A site built from loops, with exposed aliphatic side chains set among aspartates and arginines, asks a binder to cover greasy surface while accommodating charges of both signs. The target here is a low-complexity protein from Cyanophyceae, possibly a single domain of it, and the binder is a helical minibinder of 67 residues. Every structure is a prediction, and every statement about binding is inferred from those models rather than measured.

Target sequence: MDAEELYRRYAALERDFSGVDLSGADLLIAEVEEYDPTQNVLSGINLSGANLTQSMLSLVNLTGANLSGANLTQADLGGCDLSNANLRGANLEMTDFTAVNLMNADLRETRMLLTRFDRADLTRANLSSALFQGVSGDDGTLFCNTIMPDGAIINDISIWVDSR

Starting design: SDLEELKRLYRELVNAIEDDDEEAANRLIEESKSILEEADDKYPFEATYLLTVAERFQEQKRREREQ

Predicted complex (target, then binder):
Amino acid sequence: MDAEELYRRYAALERDFSGVDLSGADLLIAEVEEYDPTQNVLSGINLSGANLTQSMLSLVNLTGANLSGANLTQADLGGCDLSNANLRGANLEMTDFTAVNLMNADLRETRMLLTRFDRADLTRANLSSALFQGVSGDDGTLFCNTIMPDGAIINDISIWVDSR
Amino acid sequence: SDLEELKRLYRELVNAIEDDDEEAANRLIEESKSILEEADDKYPFEATYLLTVAERFQEQKRREREQ
């Protein structure tokens, strides 16, 4: 399935795309002749178990999306809205979450090897039981009431790192 | 909308960076900043991402000139 088909079916009110193969898809819509406020909007979509490896999802609204068990290896989600999204059990190896809204996201049991969170907002995100290895962030990465892989609730990642 | 314009500018910026066209990239960065000021903080994550991409490119070019 390609991006054009996905957006067309979503605009037709389909929501269940579980297990779909979108590997390498470029989901940032190209310019269109007439503005459509649903462009780059996939809020509430079911992409559970989808193959999103090496896809470009930058600047897409995925609020409340179901991405549980999805493969996001090497995907670019920079600037996405993933607030309230379900990412439980997703593969996030080498995934770029630069400047992503992950407020209230469910990241339990995710695989985070070399995952980038520069300037991401992880407020109230749940990372319990995540494999959290080689993960990077910067001083703009927000940890506020964030549940860490060991279950600790933190407001400052450096305190958690120092205590391990 | 300001959001649609930011997304268009982001795609153009990525193309300019891939072409190593610093002059075009710098113009697109300034245009993007102008739109972000007009948007009055409506799109904080999109703005942060675009500015991050811009900063990384400009820093790369500055370092290249110093070599």

Each mutant is made from the running best, initially the starting design, and compared with it. Substitutions are always in the binder.

The first mutant, K7→R in helix 1, has much higher predicted affinity and becomes the running best. Like the lysine, the arginine lies against target L28, N40 and L59 and hydrogen-bonds to the L59 backbone. Elsewhere, binder R11 gains contact with target A30, and binder Y49 loses it with target S58. The broad guanidinium group may cover this patch better, though such similar contacts hardly explain so large a gain.

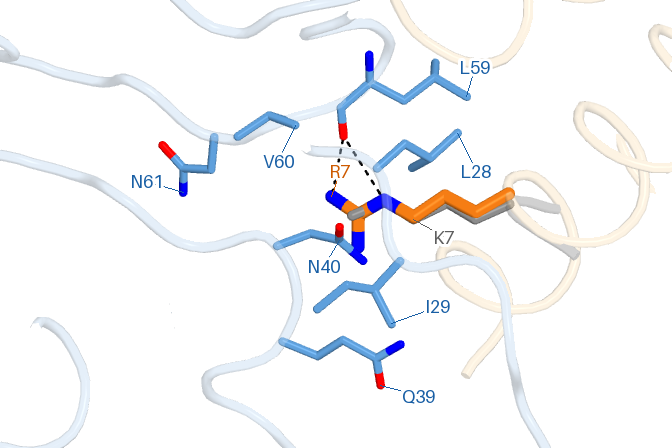
K7→R, with the old side chain gray, the new one orange, and target residues including L28, N40 and L59 blue. Each close-up shows one of several predicted models, with close polar atoms joined by dashes; some don't hold up in repeat predictions, and the text doesn't count them.

With R11→E/T52→E, predicted affinity is far lower, and the binder cannot be placed reliably. In the running best, R11 forms a salt bridge with target D26 and a hydrogen bond to the target's L28 backbone, while T52 in helix 3 hydrogen-bonds to target R119. A glutamate facing D26 would probably be repelled, but the two substitutions cannot be judged separately.

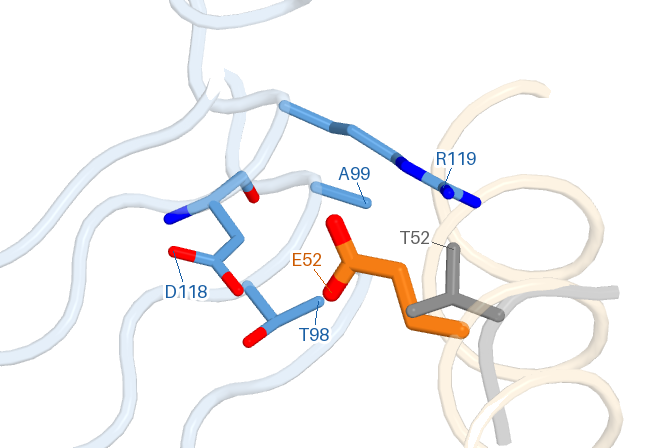
T52→E, laid onto the earlier design's pose, near target T98, A99, D118 and R119.

E4→Y gives higher predicted affinity and is carried forward. The glutamate, near the start of helix 1, only grazes target I29, V32, Q39 and N40. The tyrosine rests against target V32 and Y35 and hydrogen-bonds to the V32 backbone, which suggests that a neutral side chain makes better use of this edge.

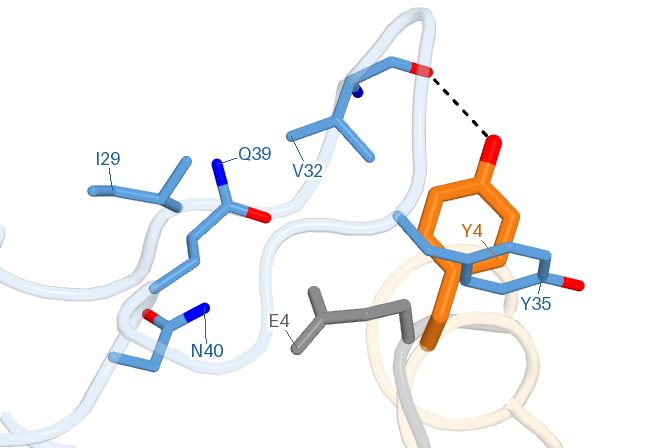
E4→Y beside target I29, V32, Y35, Q39 and N40.

Predicted affinity is much lower for L6→S/T48→W/R56→F, which yields no trustworthy model of the complex. Beforehand, binder L6 skims target L59, binder T48 sits against target A99 and R119, and binder R56 hydrogen-bonds to target T98 and pairs with D118. Phenylalanine cannot make those polar bonds, tryptophan may be too bulky and serine may weaken helix 1, so any of them could contribute.

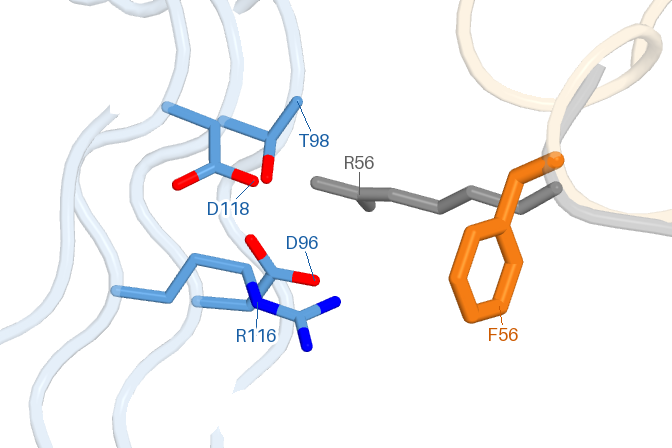
R56→F, superimposed on the earlier design's pose, with target D96, T98, R116 and D118.

Y4→N/V14→H/F45→Y raises predicted affinity, and all three substitutions are kept. Binder N4 still touches target V32 but gives up the backbone hydrogen bond and target Y35. In helix 1, H14 reaches target M56, where the valine had no lasting partner. In helix 3, Y45 adds a hydrogen bond to target D121 while losing the phenylalanine's contacts with target A99 and V100. Binder Y49 also gains a hydrogen bond to target S58. The additions plausibly outweigh the losses, but the credit belongs to the set.

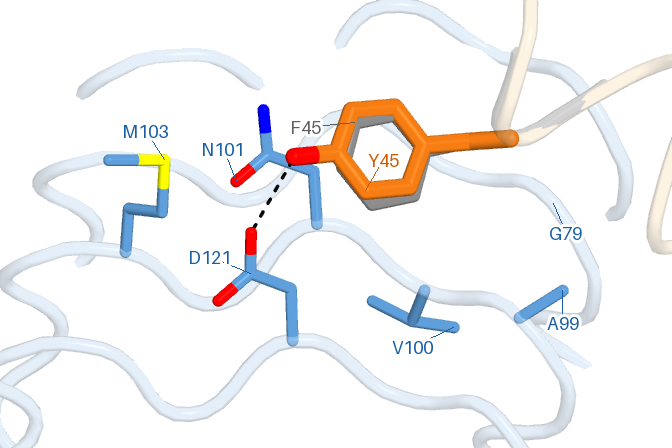
F45→Y among target A99, V100, N101 and D121.

E55→D leaves predicted affinity about the same and is not adopted. The helix 3 glutamate forms a salt bridge with target R119, whereas the shorter aspartate has no consistent contact. That bridge appears to add little, as is common for ion pairs exposed to water.

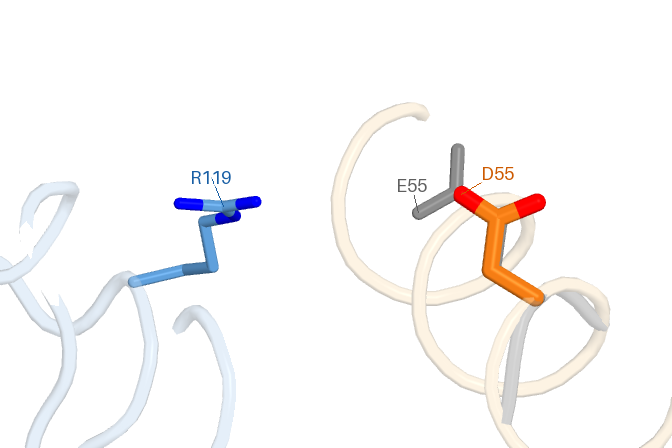
E55→D and target R119.

For R7→K/R27→K, predicted affinity is far lower. Binder K7 stays against target L28 and N40 and hydrogen-bonds to N40, but loses target L59 along with the bond to its backbone. The bond from binder Y49 to target S58 goes too. Position 27, in helix 2, has no regular contact with either side chain, so position 7 is the likelier cause, in agreement with the first mutant.

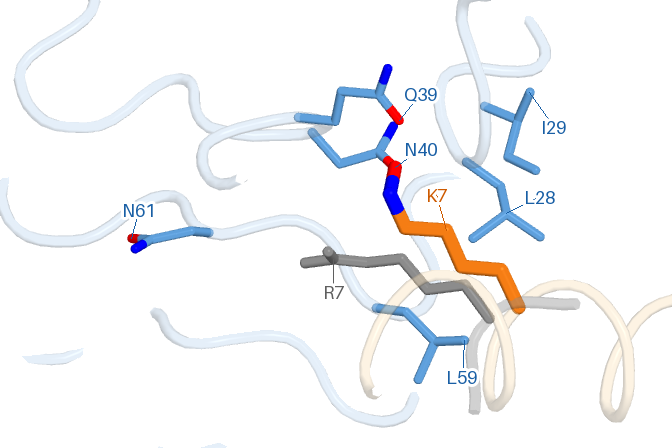
R7→K next to target L28, N40 and L59.

R8→E, in helix 1, lowers predicted affinity. The arginine only brushes target A30, E31 and V32, and the glutamate brushes A30 and V32, so direct contacts explain little. One possibility is that a negative charge is unwelcome beside this glutamate-rich target loop.

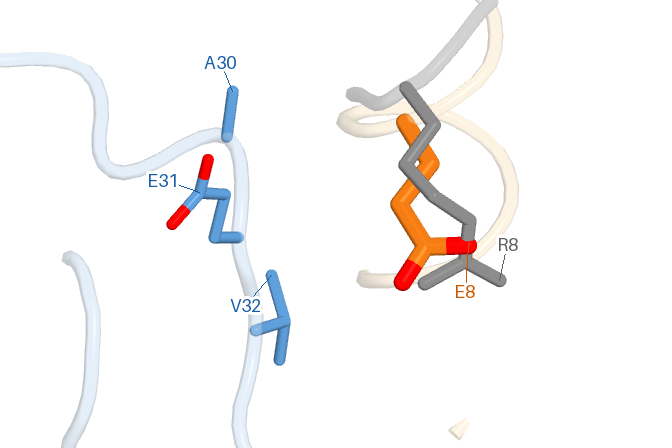
R8→E alongside target A30, E31 and V32.

The R7→D mutant has much lower predicted affinity, and its position on the target is uncertain. Aspartate is probably too short to span target L28, N40 and L59 as the arginine does, and its carboxylate cannot donate a hydrogen bond to the L59 backbone.

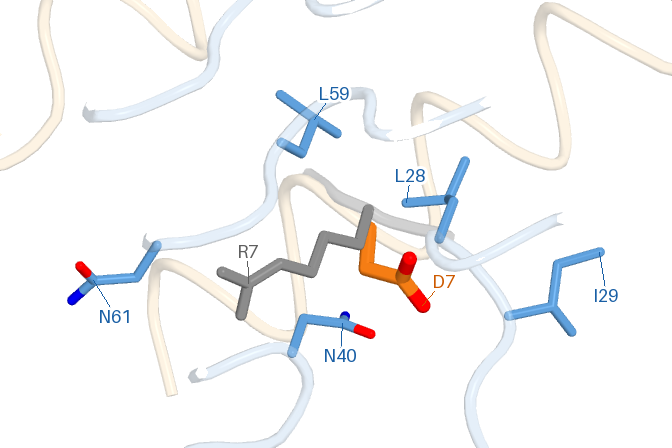
R7→D with target L28, I29, N40, L59 and N61.

Predicted affinity is lower with Y49→A. This helix 3 tyrosine lies across target S58, L59, G78, G79 and T98 and hydrogen-bonds to S58 and D76. Alanine makes only glancing contacts, while binder Y10 loses target L28 and binder L50 loses target L59. Glycines leave room for a ring to approach the backbone, and a methyl group presumably leaves that room empty.

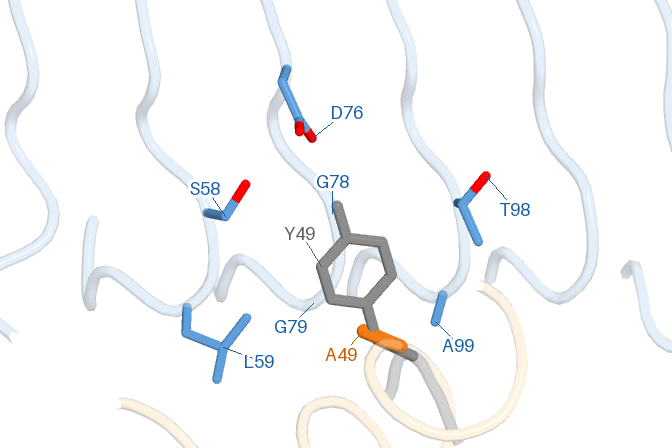
Y49→A over target S58, L59, D76, G78, G79 and T98.

Y49→T/R56→E comes out far lower in predicted affinity. The threonine still touches target L59, G78 and G79 but lacks the tyrosine's hydrogen bonds. Binder Y10 now bonds to target S58, and binder L50 leaves target L59. The new glutamate pairs with target R116 but sits close to the like charge of target D118, the arginine's former partner. The replacement salt bridge evidently does not rescue the mutant, although each substitution's share is unknown.

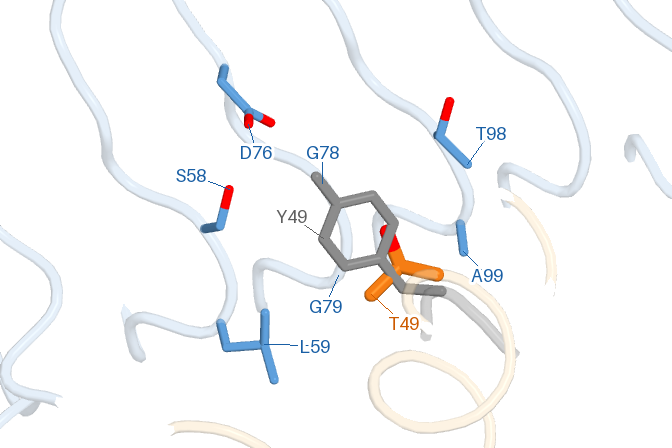
Y49→T near target L59, D76, G78 and G79.

With Y45→K, predicted affinity drops. The lysine contacts target A99, V100 and N101 and hydrogen-bonds to the target's R119 backbone, but forms no salt bridge with target D121, to which the tyrosine was bonded. Binder T48 also loses target A99. A ring bearing a hydroxyl seems to suit this spot better than a flexible cation.

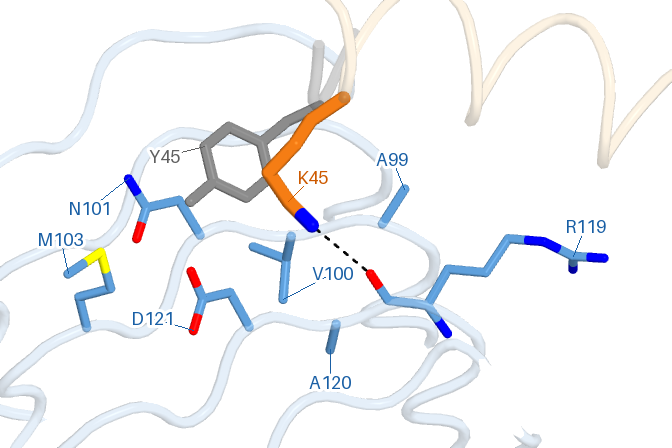
Y45→K with target A99, V100, N101, R119 and D121.

D40→A/L51→A has higher predicted affinity and becomes the running best. Neither position, in helix 2 and helix 3 respectively, makes lasting contact with the target before or after. Binder Y49 picks up target A99 and loses its hydrogen bond to target S58, and binder L50 parts from target L59. These shifts do not explain the gain, which might come from alanine's preference for helices or from how the helices fit together.

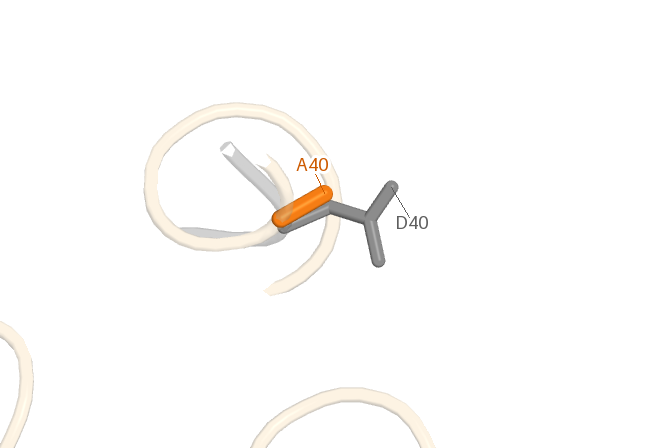
D40→A, with no target residue near enough to be drawn.

Predicted affinity is essentially unchanged by Y10→F, so the tyrosine stays in helix 1. Both rings lie against target L28, S58 and L59. The phenylalanine adds target M56, while binder Y49 loses target A99. The hydroxyl therefore looks dispensable on this mostly nonpolar patch.

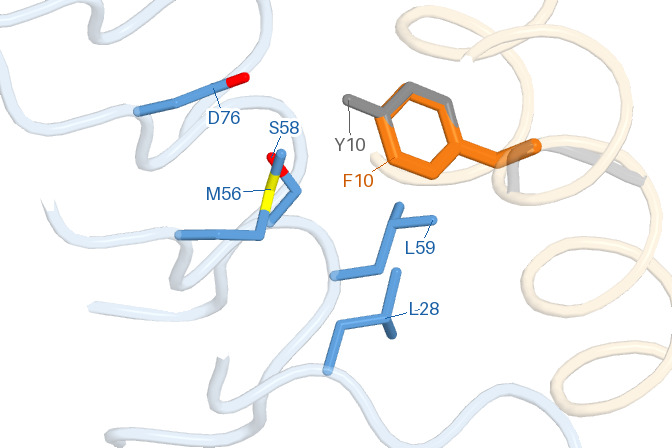
Y10→F beside target L28, M56, S58 and L59.

E46→Q makes no appreciable difference to predicted affinity and is not kept. Either side chain leans from helix 3 onto target L59, suggesting that the contact uses their shared shape and does not need the charge.

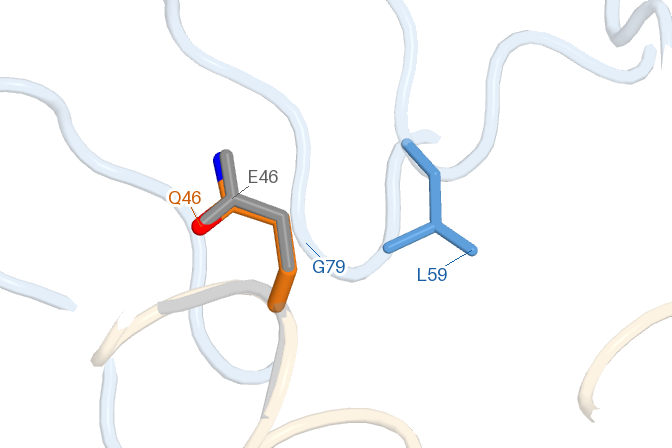
E46→Q near target L59 and G79.

In N4→E/R7→K/Q58→R, predicted affinity is much lower, and no dependable binding arrangement emerges. In the running best, N4 touches target V32, R7 bonds to the target's L59 backbone, and Q58 in helix 3 has no persistent contact. Earlier single substitutions disfavor both glutamate at position 4 and lysine at position 7, making them likely contributors, while the effect of Q58→R is unresolved.

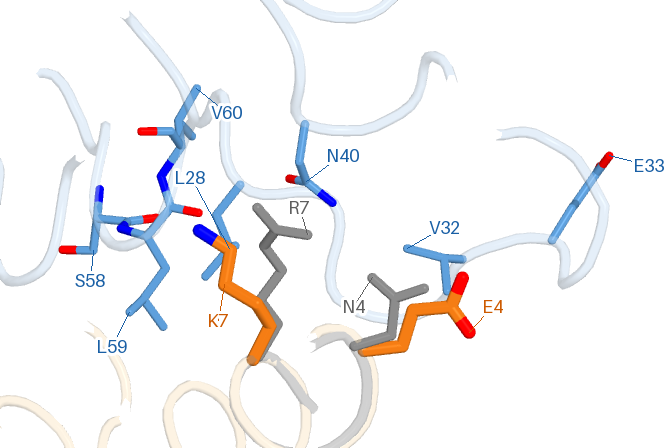
R7→K and N4→E, laid onto the earlier design's pose, with target L28, V32, N40 and L59.

R7→W gives lower predicted affinity. The indole keeps target L28, N40 and L59 and adds A30 and Q39, but lacks the hydrogen bond to the L59 backbone. Binder S1 and L50 gain target Y35 and L59 respectively, while binder R11 and Y49 no longer rest against target L28 and A99. Wider coverage seems to compensate only partly for the arginine's combination of shape, charge and hydrogen bonding.

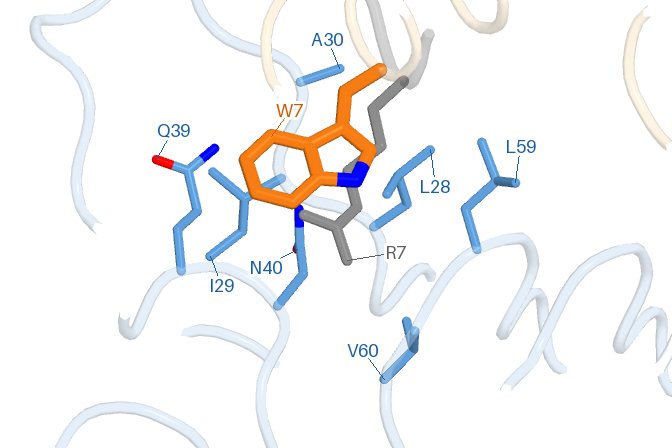
R7→W among target L28, A30, Q39, N40 and L59.

The best design overall is the D40→A/L51→A mutant, which differs from the start by E4→N/K7→R/V14→H/D40→A/F45→Y/L51→A. Its predicted affinity is much higher than the starting design's, and its interface is modelled with confidence.

Final sequence: SDLNELRRLYRELHNAIEDDDEEAANRLIEESKSILEEAADKYPYEATYLATVAERFQEQKRREREQ

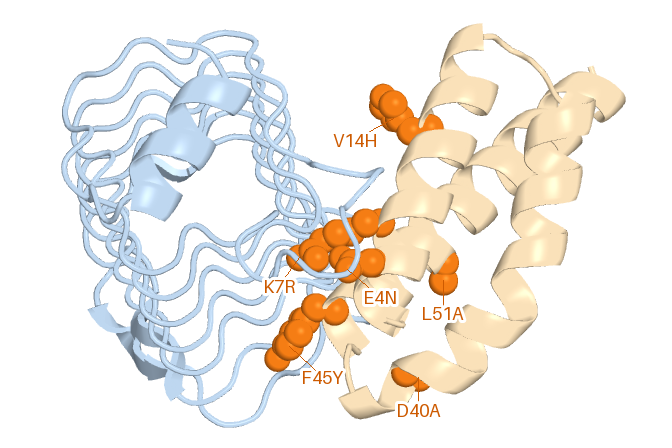
The whole final complex, with the target pale blue, the binder pale orange and side chains that differ from the start as orange spheres.

The predictions favor a binder that lays helices 1 and 3 across the target's loops. On helix 1, the clearest preference is arginine at position 7, covering target L28 and L59 and bonding to the L59 backbone, ahead of lysine, aspartate or tryptophan. Position 10 accepts tyrosine or phenylalanine against the same leucines. The favored design also has R11 facing target D26, a neutral residue at position 4 beside target V32, and H14 on target M56, though positions 11 and 14 are never varied alone.

On helix 3, the models favor tyrosine at position 49, lying over target G78 and G79 and bonding to D76, and tyrosine at position 45, bonding to target D121. Binder T48 and T52 beside target R119, and binder R56 paired with target D118, look worth keeping, on the evidence of combined substitutions only. Positions 46 and 55 tolerate conservative changes, and the alanines at 40 and 51 are favored as a pair away from the interface. The predictions argue against shrinking binder Y49, putting lysine at position 45, or placing acids at positions 7 and 8, and probably at 11 and 56 as well.